# Minibinder design against a Chlorobiaceae DUF3467 protein

An arginine stands out at this site on a DUF3467 domain-containing protein from Chlorobiaceae. It sits on a helix that runs from hydrophobic residues into polar and charged ones, next to a leucine-bearing strand and a short loop. All structures and outcomes here were computed, and no affinity was measured.

Target sequence: MQYQENSNPIHLEEKDMQTIYADGIANMLLVDGVVRFDLVNVTSVEKDKEPNVRSNATVALSLPAVIRIQDQLTKMIDKMVEDGILTKNNPAAN

Starting minibinder, 76 residues: SFLEELIEEGQKILKEEYGATDEQLQEFKSYLKEGVQEMKKSRGFTDEDDDKPEVKEGMERVYNLLLNIFKNQPSQ

In silico complex, binder last:
């Protein structure tokens, strides 16, 4: 005997994810094993000056997490170079 | 070792060009060692692999990350 309660709607239930767009990061600090930085967006560009930016969010990561993220990003960029999608700044020594 | 060379190079730069204190130099050394161990752990390397080119490249990436962070710390 079951009723149609469906129940559990799901929480996953929890898929309450948020997309954050950022042009870059700034103000990176490492204090007590935690790396913190701002996600920033460009708001204006003036000739001969650094772009004006606005902080969008602050991110805090343990140092191990930052190192793992660095490794993941490195692998992704290396693959893009291999596939011809991207060119690195120092194209290889001979 | 190559890691010791990176530590000495980074400490020299931070002290001579960025005015880092002895405490900051020791923190740089400690975090660099920790970061390199995490990079090796996440890729399955051990200390026996330290002379492999890909391990040295990983050490350099951790080094450059931390050097950049310490160059921009507020207490220069």
């Amino acid at each position: 005997m079951q009723y149609q309660e469906n129940s559990n709607p799901i929480h996953l239930e929890e898929k309450d994810m948020q997309t954050i767009y950022a042009d870059g990061i700034a103000n990176m600090l490492l204090v007590d094993g935690v790396v913190r930085f701002d996600l920033v967006n460009v708001t204006s560009v003036e000739k001969d000056k650094e772009p004006n930016v606005r902080s969008n969010a602050t991110v805090a990561l343990s140092l191990p997490a930052v190192i793992r993220i660095q490794d993941q990003l490195t692998k992704m960029i290396d693959k893009m170079v291999e596939d011809g999608i991207l060119t690195k700044n120092n194209p290889a020594a001979n | 070792s190559f890691l010791e060379e990176l530590i000495e190079e980074g400490q020299k730069i931070l002290k001579e060009e960025y005015g880092a204190t002895d405490e900051q130099l020791q923190e740089f050394k400690s975090y660099l060692k920790e970061g390199v161990q995490e990079m090796k752990k996440s890729r399955g390397f051990t200390d026996e692999d330290d002379d492999k080119p890909e391990v040295k490249e990983g050490m350099e990436r951790v080094y450059n990350l931390l050097l950049n962070i310490f160059k921009n710390q507020p207490s220069q």

The starting design met the target with its second and third helices. From helix 2, Tyr31 lay against target Leu30, Gly33 and Leu63, while Glu38 and Arg43 formed salt bridges with target Arg68 and Asp71, respectively. From helix 3, Arg61 and Val62 met the target helix, and Ile69 and Pro74 reached the strand around target Leu29.

Each mutant was made from the best design so far and compared with it. Changes were carried forward only where stated.

1. Y31H, L65T and I69W sharply lowered predicted affinity. The mutant had no reliable pose, so its contacts could not be read. Binder Tyr31 had hydrogen-bonded to the backbone of target Gly33, Leu65 had grazed the target, and Ile69 had rested on target Met28 and Leu29. Histidine has less reach than tyrosine and tryptophan is much bulkier than isoleucine, so either could have spoiled the fit.

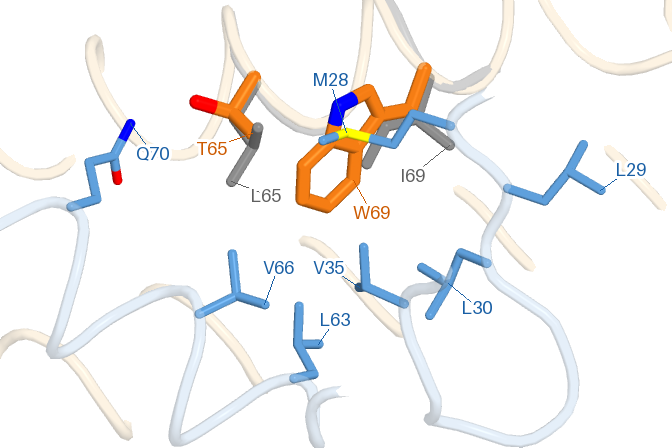
I69W and L65T, laid onto the earlier pose near target Met28, Leu29 and Val66, with old side chains gray, new ones orange and target residues blue. These views use one predicted model apiece and draw its polar contacts as dashes; the text follows the consensus of the predictions, so the two can differ.

2. The Y31N, E34M, Q73F mutant had lower predicted affinity than the best design so far. Binder Asn31 still touched target Leu63 but lost Leu30, Gly33 and the backbone hydrogen bond. Met34 settled on target Leu63 and Pro64, and Phe73 covered target Met28, Leu29 and Leu30. The added hydrophobic contact apparently could not make up for the tyrosine.

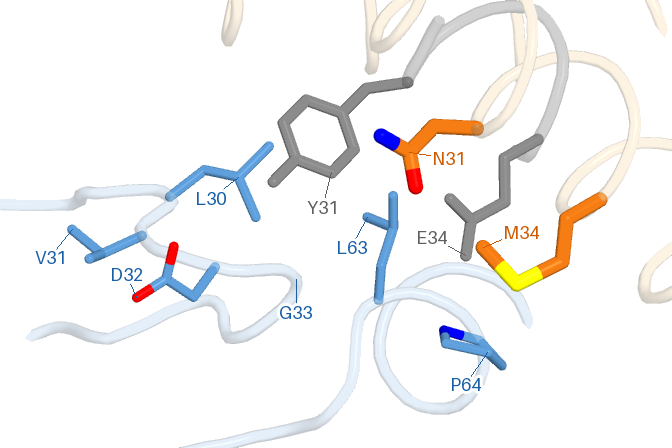
Y31N and E34M with target Leu30, Gly33, Leu63 and Pro64.

3. The modelled effect of E38D and P74A on binding was negative. Binder Asp38, a methylene shorter than glutamate, kept target Pro64 but lost Ile67 and the salt bridge to Arg68. Ala74 gave up the proline's contact with target Leu29. The right charge seemed insufficient at position 38 without the reach, although both changes removed contacts.

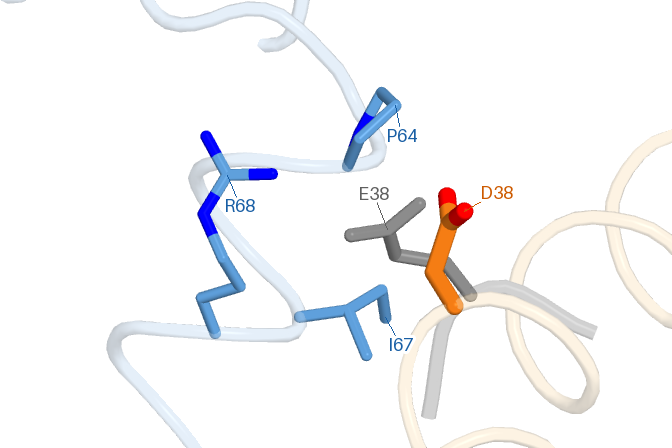
E38D with target Pro64, Ile67 and Arg68.

4. Per the model, S42Y, R43N and V62I probably enhanced recognition of the target. Binder Ser42 had only brushed target Arg68, whereas Tyr42 lay across Arg68, Asp71 and Gln72 and hydrogen-bonded to Gln72. Arg43 had paired with target Asp71 but sat near the like-charged Lys75, and neutral Asn43 hydrogen-bonded to both. Ile62 kept the valine's contact with target Ile67. Broader coverage and less repulsion may both have helped, and all three changes were carried forward.

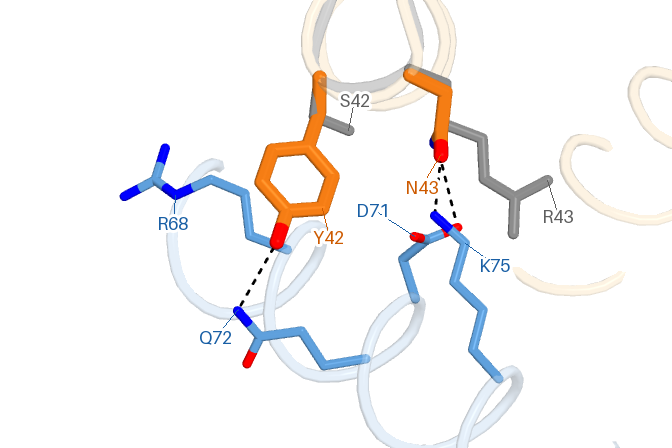
R43N and S42Y with target Arg68, Asp71, Gln72 and Lys75.

5. M39F raised predicted affinity and was carried forward. Binder Met39, on helix 2, had made only glancing contact with target Ile67 and Asp71, while Phe39 rested against Asp71. The broad, rigid ring probably filled the space beside the target helix better than a flexible methionine.

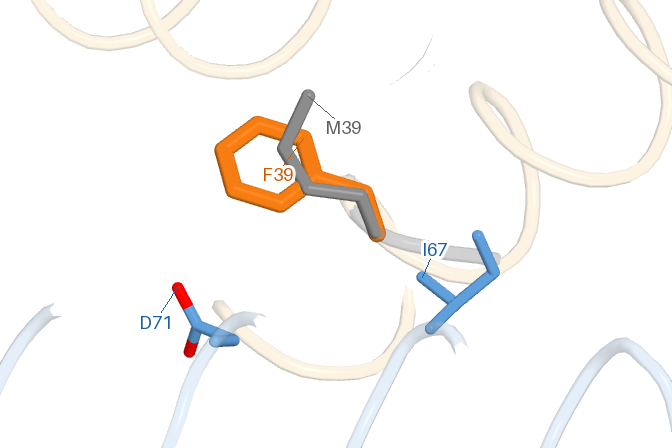
M39F with target Ile67 and Asp71.

6. The Y31R mutant had far lower computed affinity than the best design so far. No dependable pose remained, and this time the binder's Tyr31 was the only residue changed. Arginine can donate hydrogen bonds, but it is probably a poor substitute for a ring lying between target Leu30 and Leu63, where a charge would be costly to bury.

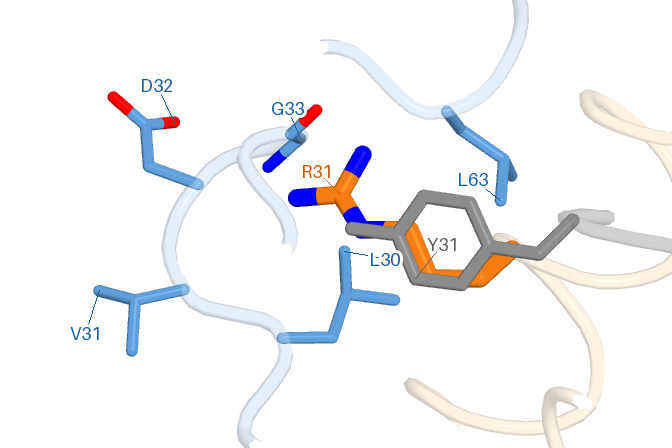
Y31R with target Leu30, Gly33 and Leu63.

7. The predicted effect of P74F on binding was about neutral. Binder Pro74, at the end of helix 3, by now only skimmed target Leu29, and Phe74 found no lasting contact. The ring seemed to have nothing to lie against, and the proline stayed.

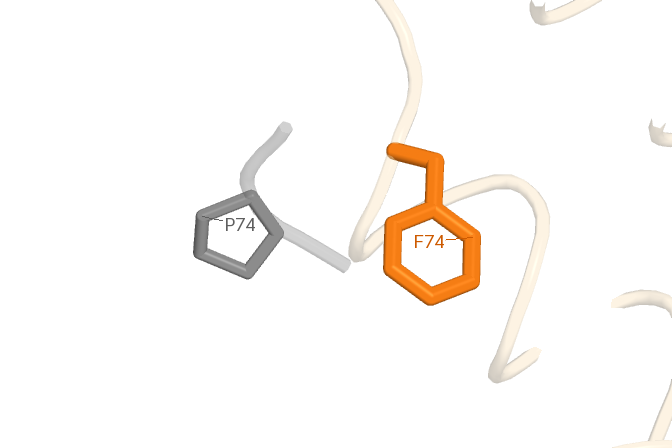
P74F, with the old binder laid onto the new pose and no target residue close enough to draw.

8. Per the model, G35E, Y42N and R61K probably impaired recognition severely. The binder could not be placed with confidence. Gly35 had been close to target Ile67, so glutamate may have crowded a charge against a hydrophobic side chain. The mutant also lacked the Tyr42 ring and altered Arg61, which had touched target Thr74 and made a backbone hydrogen bond with Gln70. The three effects could not be separated.

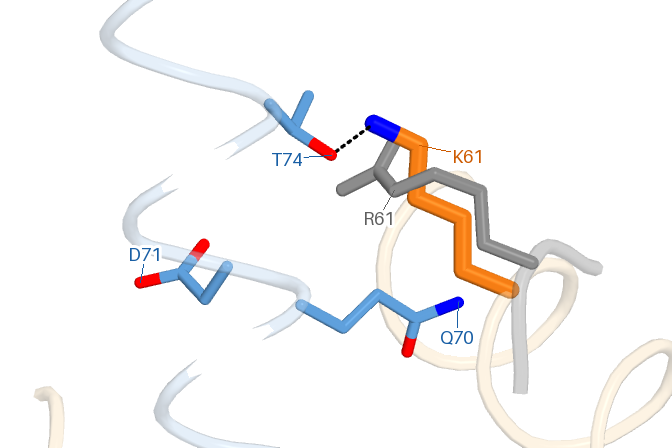
R61K with target Gln70, Asp71 and Thr74.

9. E38I, Y42E and N43Q lowered predicted affinity. Binder Ile38 still lay on target Pro64 and Ile67, and Glu42 took over the salt bridge to target Arg68. Gln43 preserved the hydrogen bonds to target Asp71 and Lys75. However, position 42 lost target Asp71 and Gln72, and Phe39 also came off Asp71. Relocating the salt bridge apparently did not compensate for the lost aromatic coverage.

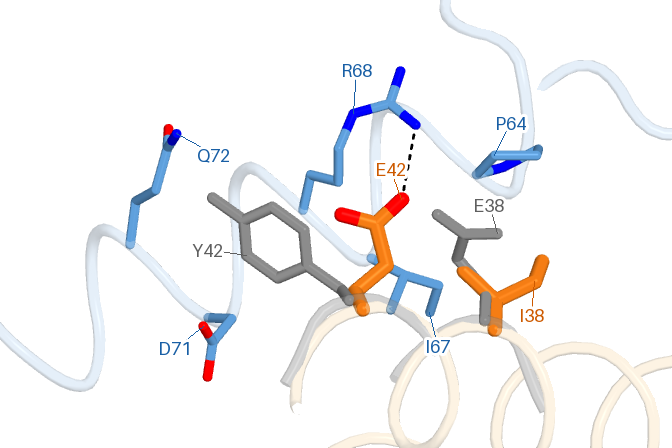
E38I and Y42E with target Pro64, Ile67, Arg68, Asp71 and Gln72.

10. The Y31A, E38R, Q73E mutant fell far below the best design so far in predicted affinity. It had no trustworthy pose. Alanine removed the binder's Tyr31 ring, and arginine put a positive charge where Glu38 had paired with target Arg68. Gln73 had hydrogen-bonded to the backbone of target Leu30, and glutamate lacks its amide donor. Any of these could have contributed.

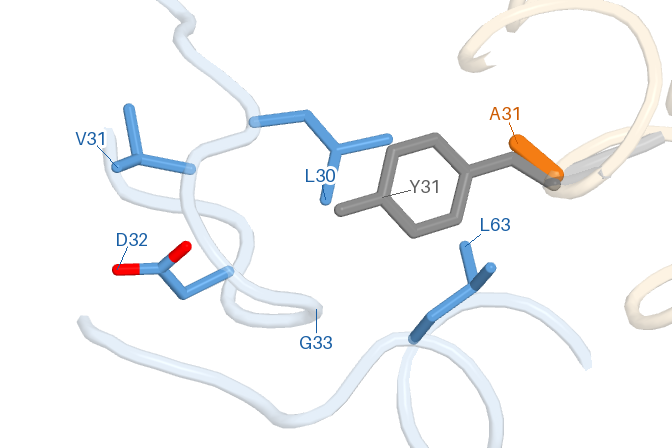
Y31A, laid onto the earlier pose near target Leu30, Gly33 and Leu63.

11. The computed effect of G35M, Y42N and N43A on binding was strongly negative. Binder Met35 gained contact with target Leu63 and Ile67, but Asn42 only grazed target Ile67 and Arg68, and Ala43 lost the hydrogen bonds to target Asp71 and Lys75. The Glu38 salt bridge and the Phe39 contact also disappeared. Helix 2 seemed to have lost its hold on the polar patch, perhaps also wedged away by the methionine.

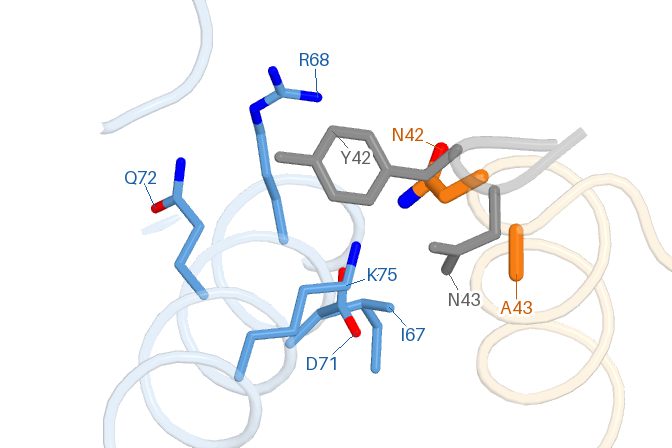
Y42N and N43A with target Arg68, Asp71, Gln72 and Lys75.

12. Per the model, Y42R, I69M and P74W probably impaired recognition. Binder Arg42 covered the same residues as the tyrosine and paired with target Asp71, but it lost the hydrogen bond to Gln72 and brought positive charge near Lys75. Met69 traded target Leu29 for Val35, and Trp74 had no stable partner. As with the original Arg43, repulsion may have offset the salt bridge.

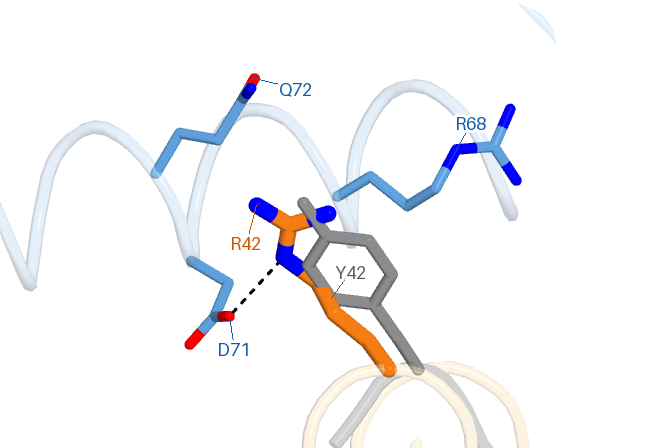
Y42R with target Arg68, Asp71 and Gln72.

13. R61H, I62A and L65F lowered modelled affinity. Binder His61 kept the arginine's contacts, and Phe65 gained target Met28, Val35 and Val66. Ala62, however, scarcely reached target Ile67, and Ile69 slipped off target Leu29. Binder Glu57 also came near the like-charged target Asp78. Lost bulk at position 62 was one plausible cause.

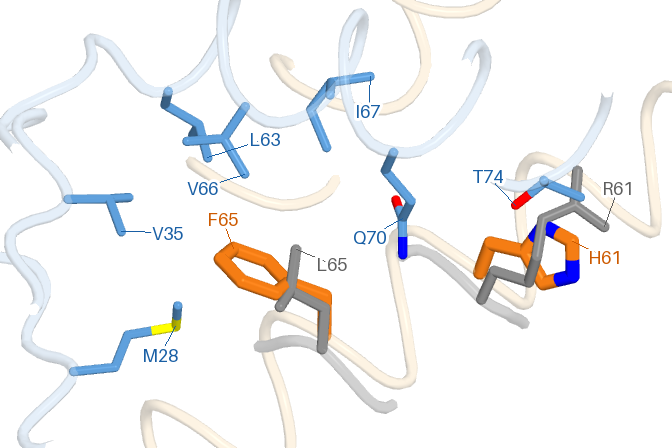
L65F and R61H with target Met28, Val35, Val66, Gln70 and Thr74.

14. The F39V, L66V, I69Y mutant had much lower predicted affinity than the best design so far. The model gave it no settled pose. Valine removed the binder's Phe39 ring and shortened Leu66, which had lightly touched target Leu30 and Leu63. Tyrosine may have been too large for Ile69's place on target Met28, Leu29 and Leu30, as tryptophan may have been, though neither was tried alone.

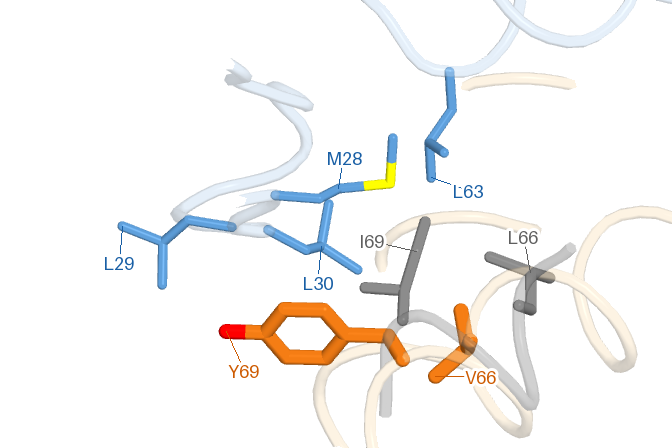
I69Y and L66V with target Met28, Leu29, Leu30 and Leu63.

15. The predicted effect of E34A, Y42M and N64M on binding was negative. Binder Ala34 lost the glutamate's contact with target Leu63, and position 64 stayed clear of the target. Met42 still lay on target Arg68 and Asp71 but lost Gln72 and its hydrogen bond. This suggested that the tyrosine offered more than bulk.

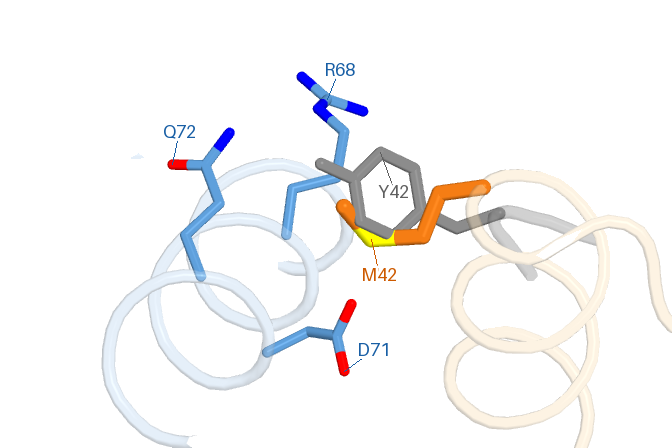
Y42M with target Arg68, Asp71 and Gln72.

16. Per the model, F70L and P74L probably enhanced recognition, and both were carried forward. Binder Leu70 only brushed target Leu30, as the phenylalanine had, and Leu74 made no persistent contact. Nearby, binder Gln73 gained contact with target Leu29. The end of helix 3 may have settled differently, but the changed residues' own contacts did not explain the gain.

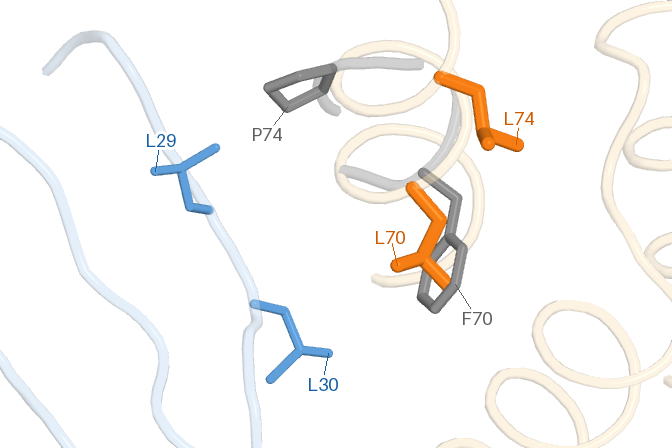
F70L and P74L with target Leu29 and Leu30.

17. Y31V, E34Y and Q73W greatly lowered predicted affinity. No convincing pose emerged. Binder Tyr31 had by now been hydrogen-bonding to the backbone of target Asp32 as well as Gly33, which a valine side chain cannot do. Large rings also replaced Glu34, at the edge of target Leu63 and Pro64, and Gln73, which had bonded to the target Leu30 backbone. Losing Tyr31 was probably enough, given the earlier mutants.

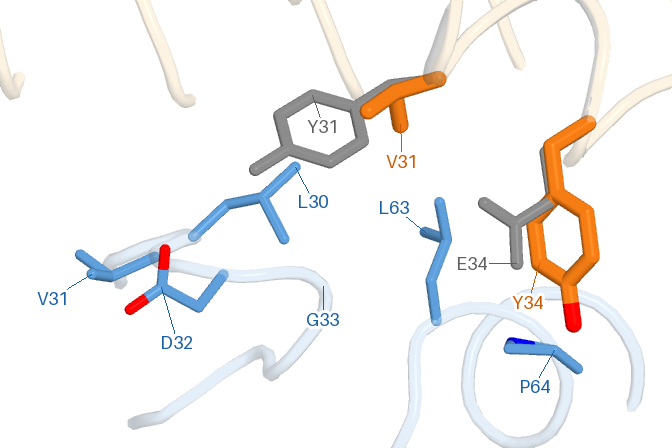
Y31V and E34Y, laid onto the earlier pose near target Leu30, Asp32, Gly33, Leu63 and Pro64.

18. The E34F, E38D, Q73N mutant had far lower modelled affinity than the best design so far. Its placement was uncertain even with binder Tyr31 intact. Shortening Glu38 and Gln73 may have put target Arg68 and the Leu30 backbone out of reach, while Phe34 added bulk beside target Leu63 and Pro64.

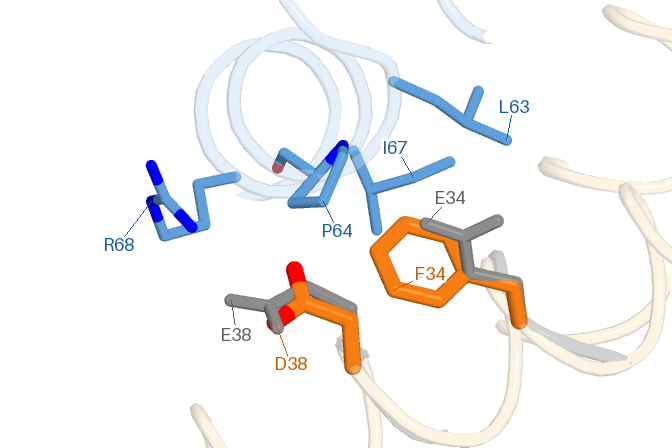
E38D and E34F, laid onto the earlier pose near target Leu63, Pro64, Ile67 and Arg68.

19. The computed effect of L65F on binding was roughly neutral. Binder Leu65 had lightly touched target Met28, Val66 and Gln70, whereas Phe65 sat firmly on Met28, Val35 and Val66. The extra contact brought no clear benefit, and the leucine stayed. This also suggested that the loss in mutant 13 came from its other changes.

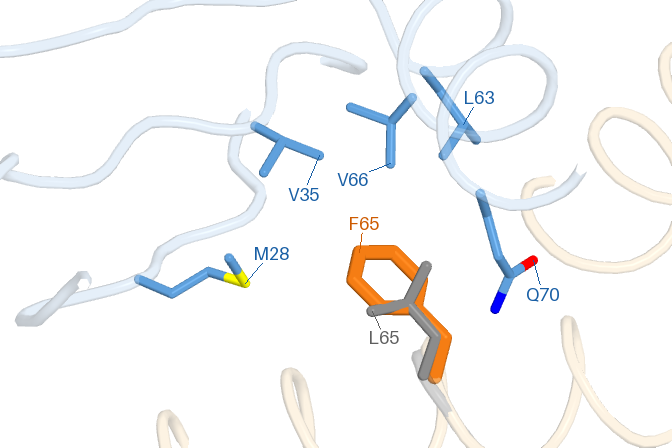
L65F with target Met28, Val35, Val66 and Gln70.

The best design overall was mutant 16, carrying M39F, S42Y, R43N, V62I, F70L and P74L. It had a confidently modelled interface and was predicted to bind far better than the starting design.

Final sequence: SFLEELIEEGQKILKEEYGATDEQLQEFKSYLKEGVQEFKKYNGFTDEDDDKPEVKEGMERIYNLLLNILKNQLSQ

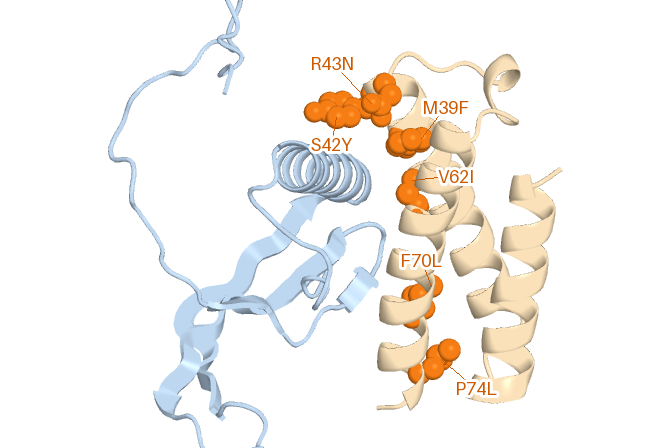
The whole final complex, with the target pale blue, the binder pale orange and the side chains that differ from the start as orange spheres.

On helix 2, the predictions favored tyrosine at binder position 31, with its ring between target Leu30 and Leu63 and hydrogen bonds to the loop backbone. They favored glutamate at 38, long enough to reach target Arg68. The polar patch from target Arg68 to Lys75 was best met by phenylalanine at 39, tyrosine at 42 and a neutral amide at 43.

On helix 3, they favored isoleucine at 62 against target Ile67, isoleucine at 69 on target Met28 to Leu30, and glutamine at 73 for the Leu30 backbone. Arg61 held target Gln70 and Thr74, although histidine made the same contacts. Leucines at 70 and 74 helped as a pair, while extra bulk at 65 or 74 alone gained nothing.

The predictions argued most clearly against replacing the binder's Tyr31. With less certainty, since these changes came in groups, they disfavored replacing Tyr42, shortening Glu38 or Ile62, enlarging Gly35, putting a large ring at 69, and placing positive charge near target Arg68 or Lys75.